Antibody substitutions at the interface with KhpA

We start with an antibody Fv modelled against the RNA-binding protein KhpA from Actinomycetota. Every structure here is a prediction, and every statement about binding is inferred from those structures, with nothing measured.

The target sequence is: MAEAPAGEADGGQGLVAATLTYIAKALVEHPDDVEVSTSPGDGATTVFRLQVNNEDMGRVIGRHGRTARAIRQVTRAAAAKAGVSVYIEIVG

The starting design is: VH: QVQLVQSGAEVKKPGSSVKVSCKASGYTFSKYLLHWVRQAPGQGLEWIGWIIPSAEYTEYNEKFKGKATITADESTNTAYMELSSLRSEDTAVYYCARPAGNAGMVYWGQGTLVTVSS VL: DIQMTQSPSTLSASVGDRVTITCRSSQSFYYFSPNNYLEWYQQKPGKAPKLLIYKASTLASGVPARFSGSGSGTEFTLTISSLQPDDFATYYCFQSRFYPFTFGQGTKVEVK

Numbering runs sequentially along each chain, without an antibody numbering scheme. Antibody residues carry VH or VL, and all others belong to the target.

VH sits on the target's helical side, with CDR-H1 against E55 and M57, CDR-H2 over M57, I61 and the loop at H64, and CDR-H3 at N54. VL covers the strands, with CDR-L1 around E35 and CDR-L3 stretching from S37 across R49 to V91. We compare each design with the reference, the best so far, which is initially this starting design.

1. We begin with VH A100Q and VL R97T. The alanine, in CDR-H3, grazes N54. The arginine, in CDR-L3, hydrogen-bonds to S37 and the T38 backbone and lies against the like-charged R49. The pair is predicted to be tolerated, and the reference stays. The glutamine finds no steady partner, while the threonine keeps only the backbone bond to R49. Relief from repulsion may offset the lost bonds.

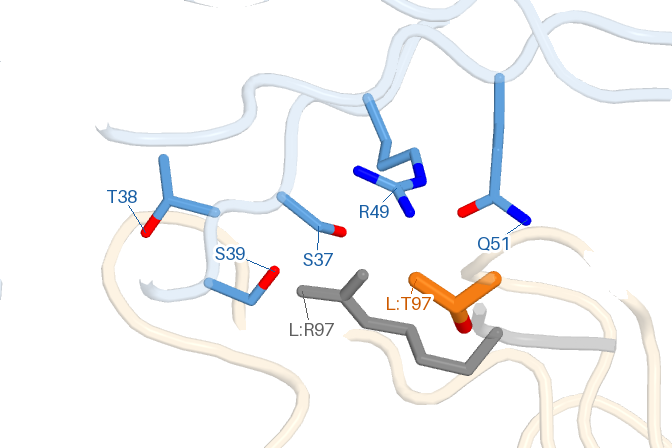
VL R97T near target S37, T38 and R49, with the old side chain gray, the new one orange and target residues blue. Only one of the repeated predictions is pictured each time, with dashes for its possible hydrogen bonds; the text counts only contacts that most of the models share.

2. Next is VH Y57H in CDR-H2, where tyrosine rests on I61 and G65. Computed binding holds level, so we keep the tyrosine. Histidine still covers I61, although it loses G65. A smaller ring apparently provides enough cover for this hydrophobic helix residue.

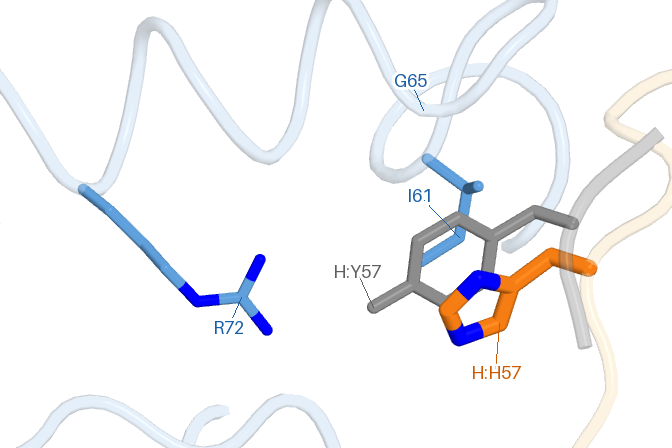
VH Y57H beside target I61, G65 and R72.

3. Now we combine VH Y32S with VL Y99L. The first tyrosine packs against E55 and hydrogen-bonds to it; the second lies across E89 and V91 and bonds to the I90 backbone. Predicted affinity decreases. Serine preserves the E55 bond without the packing, and leucine makes no lasting contact. Losing the tyrosine's hold on that strand is a plausible cause, but either substitution could contribute.

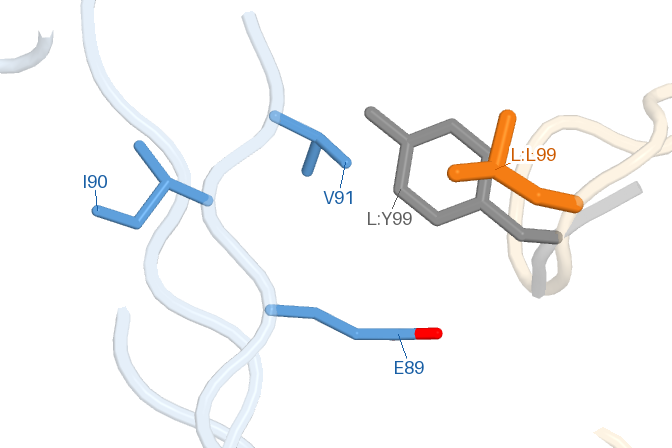
VL Y99L with target E89, I90 and V91.

4. This design pairs VH K31H with VL F98N. The CDR-H1 lysine leans on E55, and the CDR-L3 phenylalanine on S39. Together the substitutions are predicted to impair binding. Histidine only skims E55 and G58, while asparagine packs against R49 and hydrogen-bonds to it. Giving up a positive charge beside a glutamate may outweigh that new bond, though we cannot separate the effects.

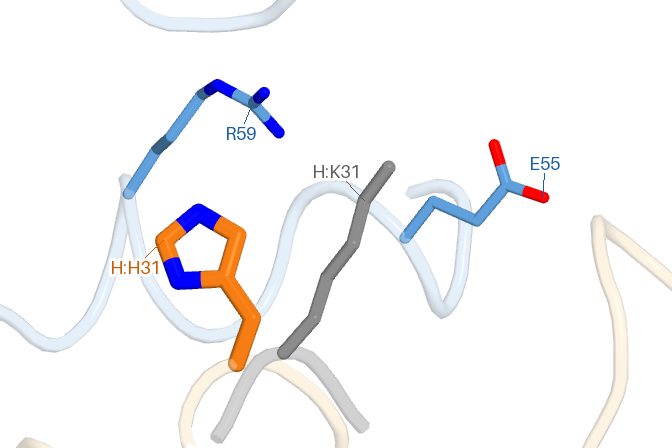
VH K31H near target E55 and R59.

5. Here VL F98W alone enlarges the ring that sits against S39. Predicted affinity is essentially unchanged, and the reference stands. Tryptophan makes only marginal contact with S39, suggesting that aromatic packing on this small polar residue contributes little.

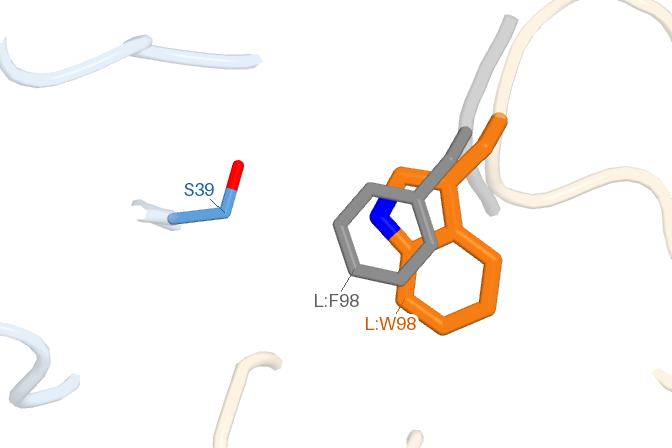
VL F98W beside target S39.

6. We move to CDR-L1 with VL P34M, replacing a proline that packs against E35. Computed binding goes down sharply. Methionine finds no stable contact, and VL Y37 loses its hydrogen bond to E35, although it gains one to Q51 and VL N36 picks up E35. A flexible, greasy side chain may unsettle the way this loop meets the acidic strand.

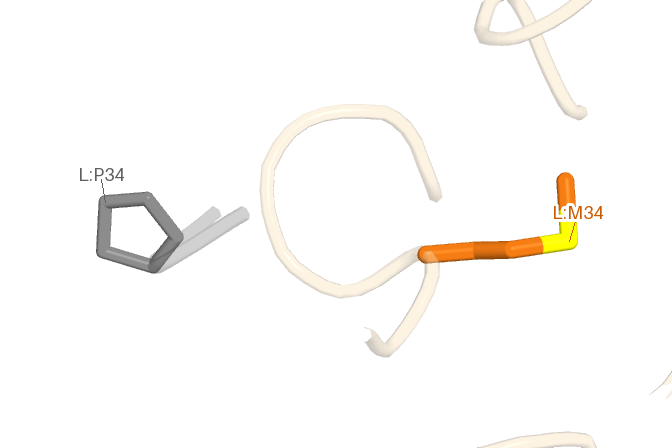
VL P34M, with the old binder laid onto the new pose and no target residue close enough to draw.

7. In the same loop, VL F32I replaces a ring that lightly brushes V36, S37 and T38. The substitution is predicted to be tolerated, without displacing the reference. Isoleucine has no steady target contact, so the ring's glancing contacts were probably worth little.

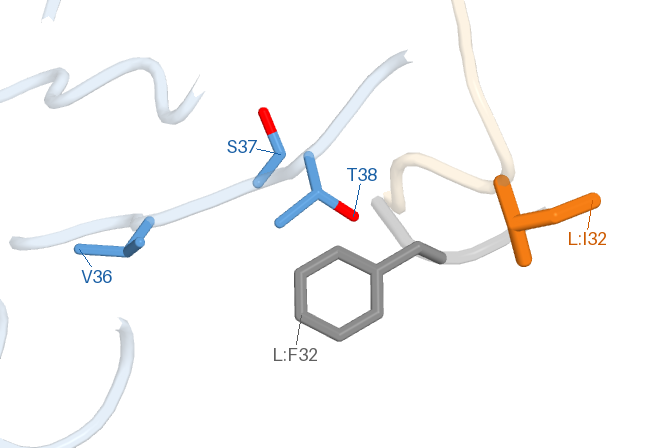
VL F32I near target V36, S37 and T38.

8. VH G101Y puts a large side chain on a CDR-H3 glycine whose backbone hydrogen-bonds to N54. This is predicted to be severely damaging. Tyrosine packs against H30, N53 and E55, but the glycine's bonds disappear, even as VH A100 picks up a backbone bond to N54. Glycine probably permits a close approach to the helix that extra packing cannot replace.

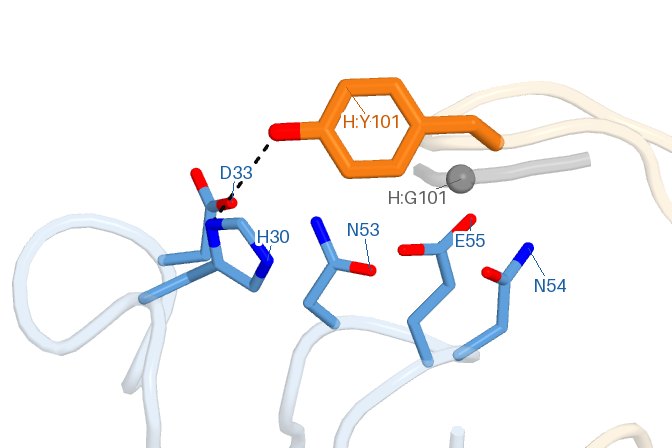
VH G101Y among target H30, D33, N53, N54 and E55.

9. Back in CDR-L1, we test VL P34V with VL N35K. The proline lies against E35, which the asparagine only just reaches. Predicted affinity decreases. Neither new residue holds a contact, and the bond from VL Y37 to E35 is lost, as it was with methionine. A hydrophobic replacement for the proline may again be responsible, but the lysine could share the blame.

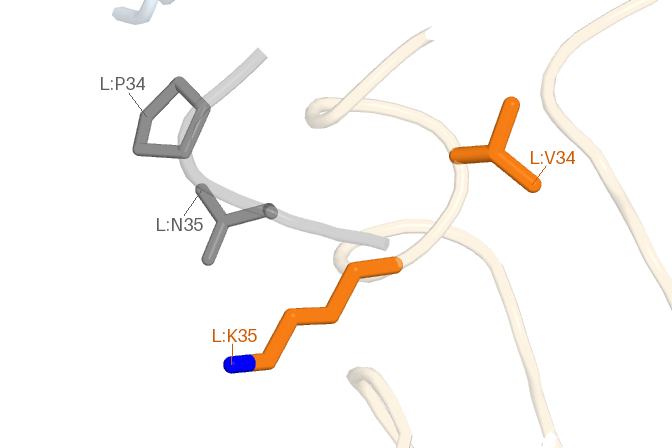
VL P34V and VL N35K, with the old binder laid onto the new pose and no target residue near enough to show.

10. With VL F32W, we enlarge the ring that skirts V36, S37 and T38. Computed binding hardly moves, and phenylalanine stays. Tryptophan packs against T38 and against A4, P5 and A6 near the target's N-terminus. That segment may be too mobile to reward the added contact.

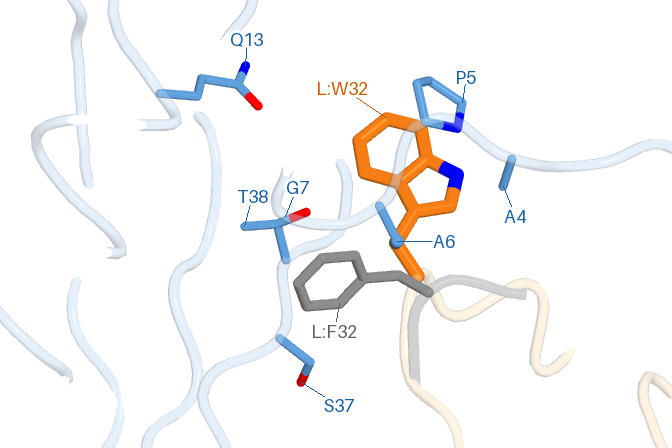
VL F32W with target A4, P5, A6 and T38.

11. VL F98S removes the CDR-L3 ring resting on S39. This is predicted to improve binding, and the design becomes our reference. Serine merely grazes E89, so direct contacts do not explain the gain. A very small polar residue may simply sit more comfortably at this polar edge of the sheet.

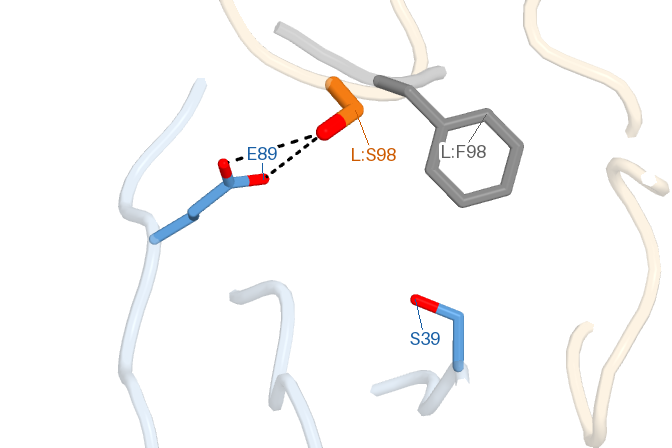
VL F98S near target S39 and E89.

12. On that background, VH Y57S shortens the side chain covering I61 and G65. Computed binding goes down. Serine scarcely reaches I61. Since histidine kept that packing and was tolerated, the likely requirement is enough surface to cover the isoleucine.

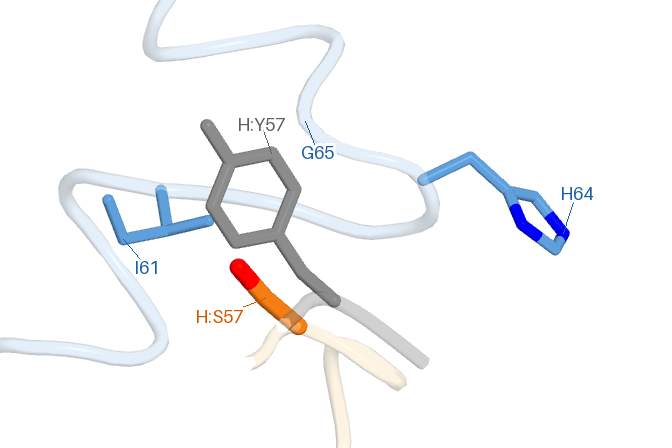
VH Y57S with target I61, H64 and G65.

13. Next, VL P34R replaces the proline, which in this reference only brushes E35. Predicted affinity stays about the same, so proline remains. Arginine also just brushes E35, without a salt bridge. A charged side chain may suit these polar surroundings better than methionine did, although the background also differs.

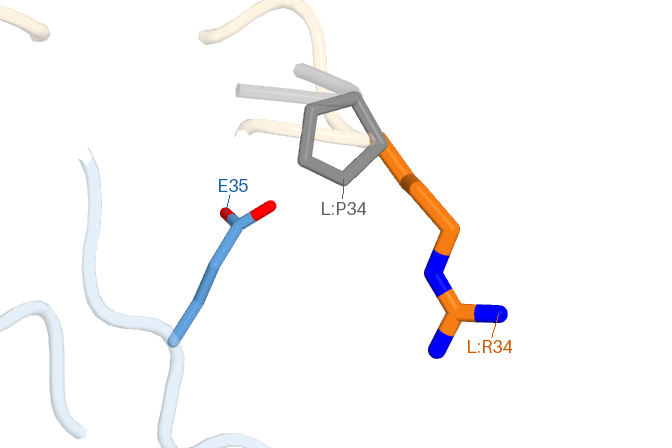
VL P34R beside target E35.

14. VL R97Y exchanges an arginine that now hydrogen-bonds to S39, lies against R49 and bonds to it through the backbone. The change is predicted to be neutral and is not kept. Tyrosine retains the packing and backbone bond at R49 and adds bonds to S37 and the T38 backbone, while VL Y37 loses its packing on R49. Threonine also preserved the backbone bond, which may matter more than the side chain.

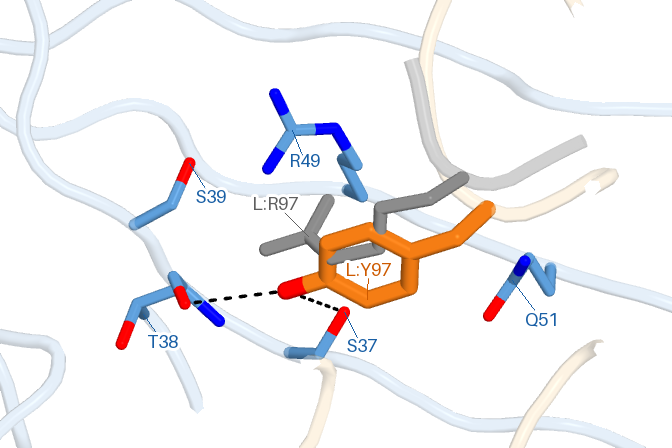
VL R97Y with target S37, T38, S39, R49 and Q51.

15. In CDR-H2, VH I52L shifts the branch point of a side chain packed against M57 and I61. Predicted affinity increases, giving us a new reference that also carries VL F98S. Leucine touches the same residues, perhaps fitting their hydrophobic surface more closely. VL F32 also gains contact with Q13, G14 and A17, so the benefit need not be entirely local.

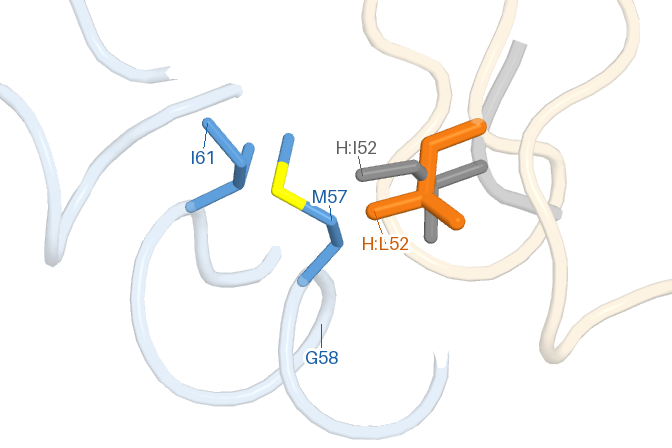
VH I52L against target M57, G58 and I61.

16. We now combine VH K31R and VL P34N. The lysine packs against E55, while the proline lightly touches E3 and E35. The combination is predicted to be tolerated, leaving the reference in place. Arginine keeps the E55 packing, bonds to its backbone and forms a salt bridge with E29; asparagine has no steady partner. An exposed salt bridge may earn little over contact with water, or the substitutions may cancel.

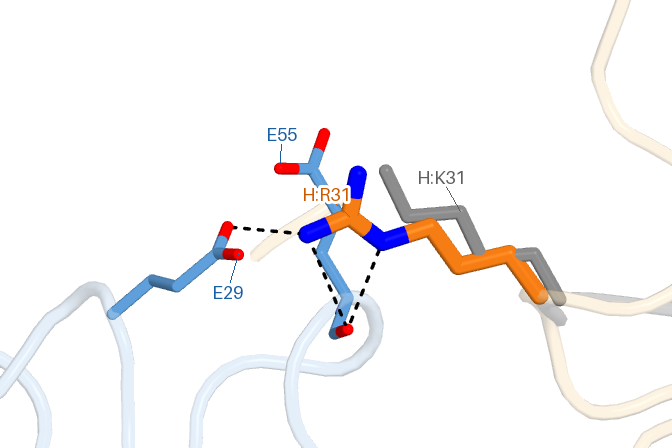
VH K31R with target E29 and E55.

17. VH A55F and VH Y57L both alter CDR-H2. The alanine packs against I61 and shares a backbone hydrogen bond with H64, and the tyrosine covers I61 and G65. Predicted affinity decreases steeply. Phenylalanine lies against G58, G62 and R63 without the H64 bond, while leucine keeps only I61. VH L52 loses I61, and VH E56 loses both H64 and a salt bridge to R63. The added bulk may pry the loop away, though neither substitution is tested alone.

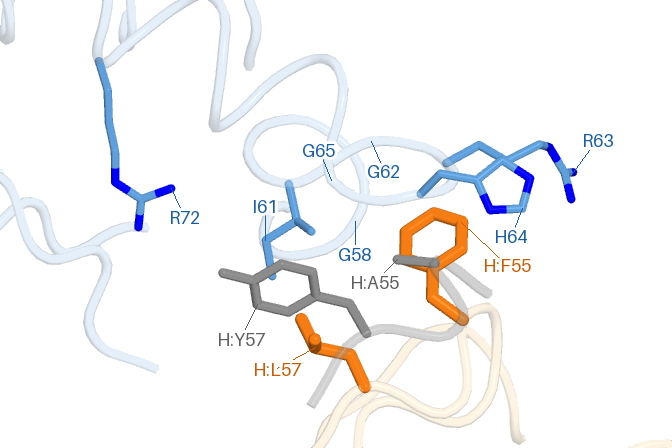
VH A55F and VH Y57L around target G58, I61, G62, R63, H64 and G65.

18. Here VH A103V accompanies VL P34R. The CDR-H3 alanine grazes N54, and the proline grazes E3 and E35. The pair is predicted to be advantageous and becomes the reference. Valine has no steady target contact, but arginine bonds to E35 through its backbone, VH N102 gains a bond to D33, and VL Y37 packs on R49 again. Both loops may be better seated. Arginine alone was neutral on an earlier reference, so we cannot credit either substitution separately.

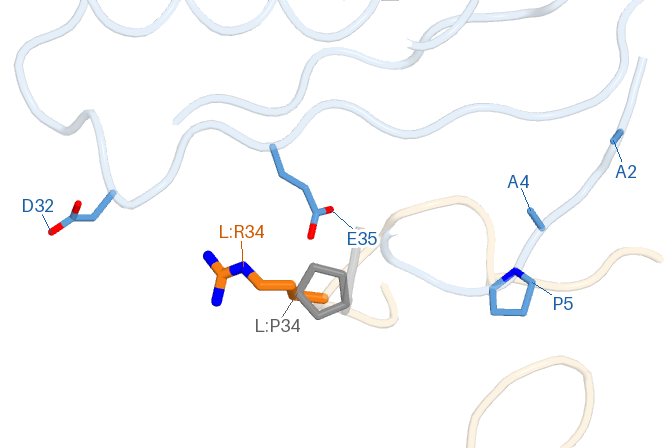
VL P34R near target A4, P5, D32 and E35.

That is the best design overall, carrying VH I52L, VH A103V, VL P34R and VL F98S. Its interface is confidently modelled, and its predicted binding is far better than at the start.

Its sequence is: VH: QVQLVQSGAEVKKPGSSVKVSCKASGYTFSKYLLHWVRQAPGQGLEWIGWILPSAEYTEYNEKFKGKATITADESTNTAYMELSSLRSEDTAVYYCARPAGNVGMVYWGQGTLVTVSS VL: DIQMTQSPSTLSASVGDRVTITCRSSQSFYYFSRNNYLEWYQQKPGKAPKLLIYKASTLASGVPARFSGSGSGTEFTLTISSLQPDDFATYYCFQSRSYPFTFGQGTKVEVK

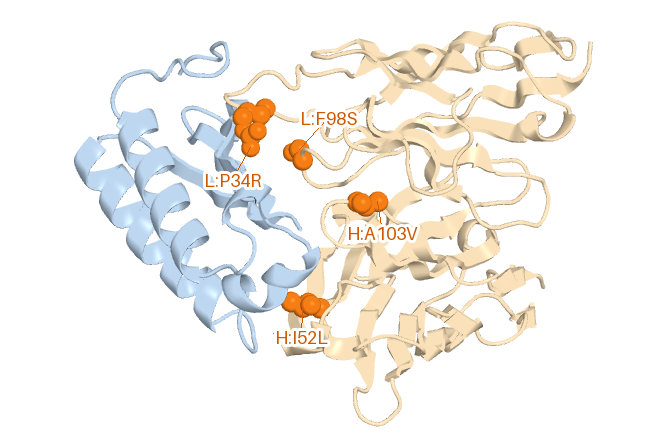
The whole final complex, with the target pale blue, the binder pale orange and side chains that differ from the start as orange spheres.

So what does KhpA want from a binder? On the helical side, the predictions favor hydrophobic cover for M57 and I61, supplied by VH L33, VH W50, VH L52 and a ring at VH 57. They favor small residues at VH A55 and VH G101, whose backbones bond to H64 and N54. Charged and polar partners complete this side, with VH K31 and VH Y32 at E55, and VH E56 at R63.

On the strands, the predictions favor hydrogen bonds to E35 from VL S33, VL N35 and VL Y37, backbone bonds to R49 from VL S96 and VL R97, and aromatic cover for V91 from VL Y99 and VL F101. Serine is preferred at VL 98, and proline or a polar residue at VL 34.

They argue against bulk where the backbone approaches the target, against stripping the cover from I61, and against hydrophobic replacements for the proline near E35. Extra contacts at the rim bring little predicted benefit by themselves, so the favored designs refine the fit while preserving the central packing and backbone bonds.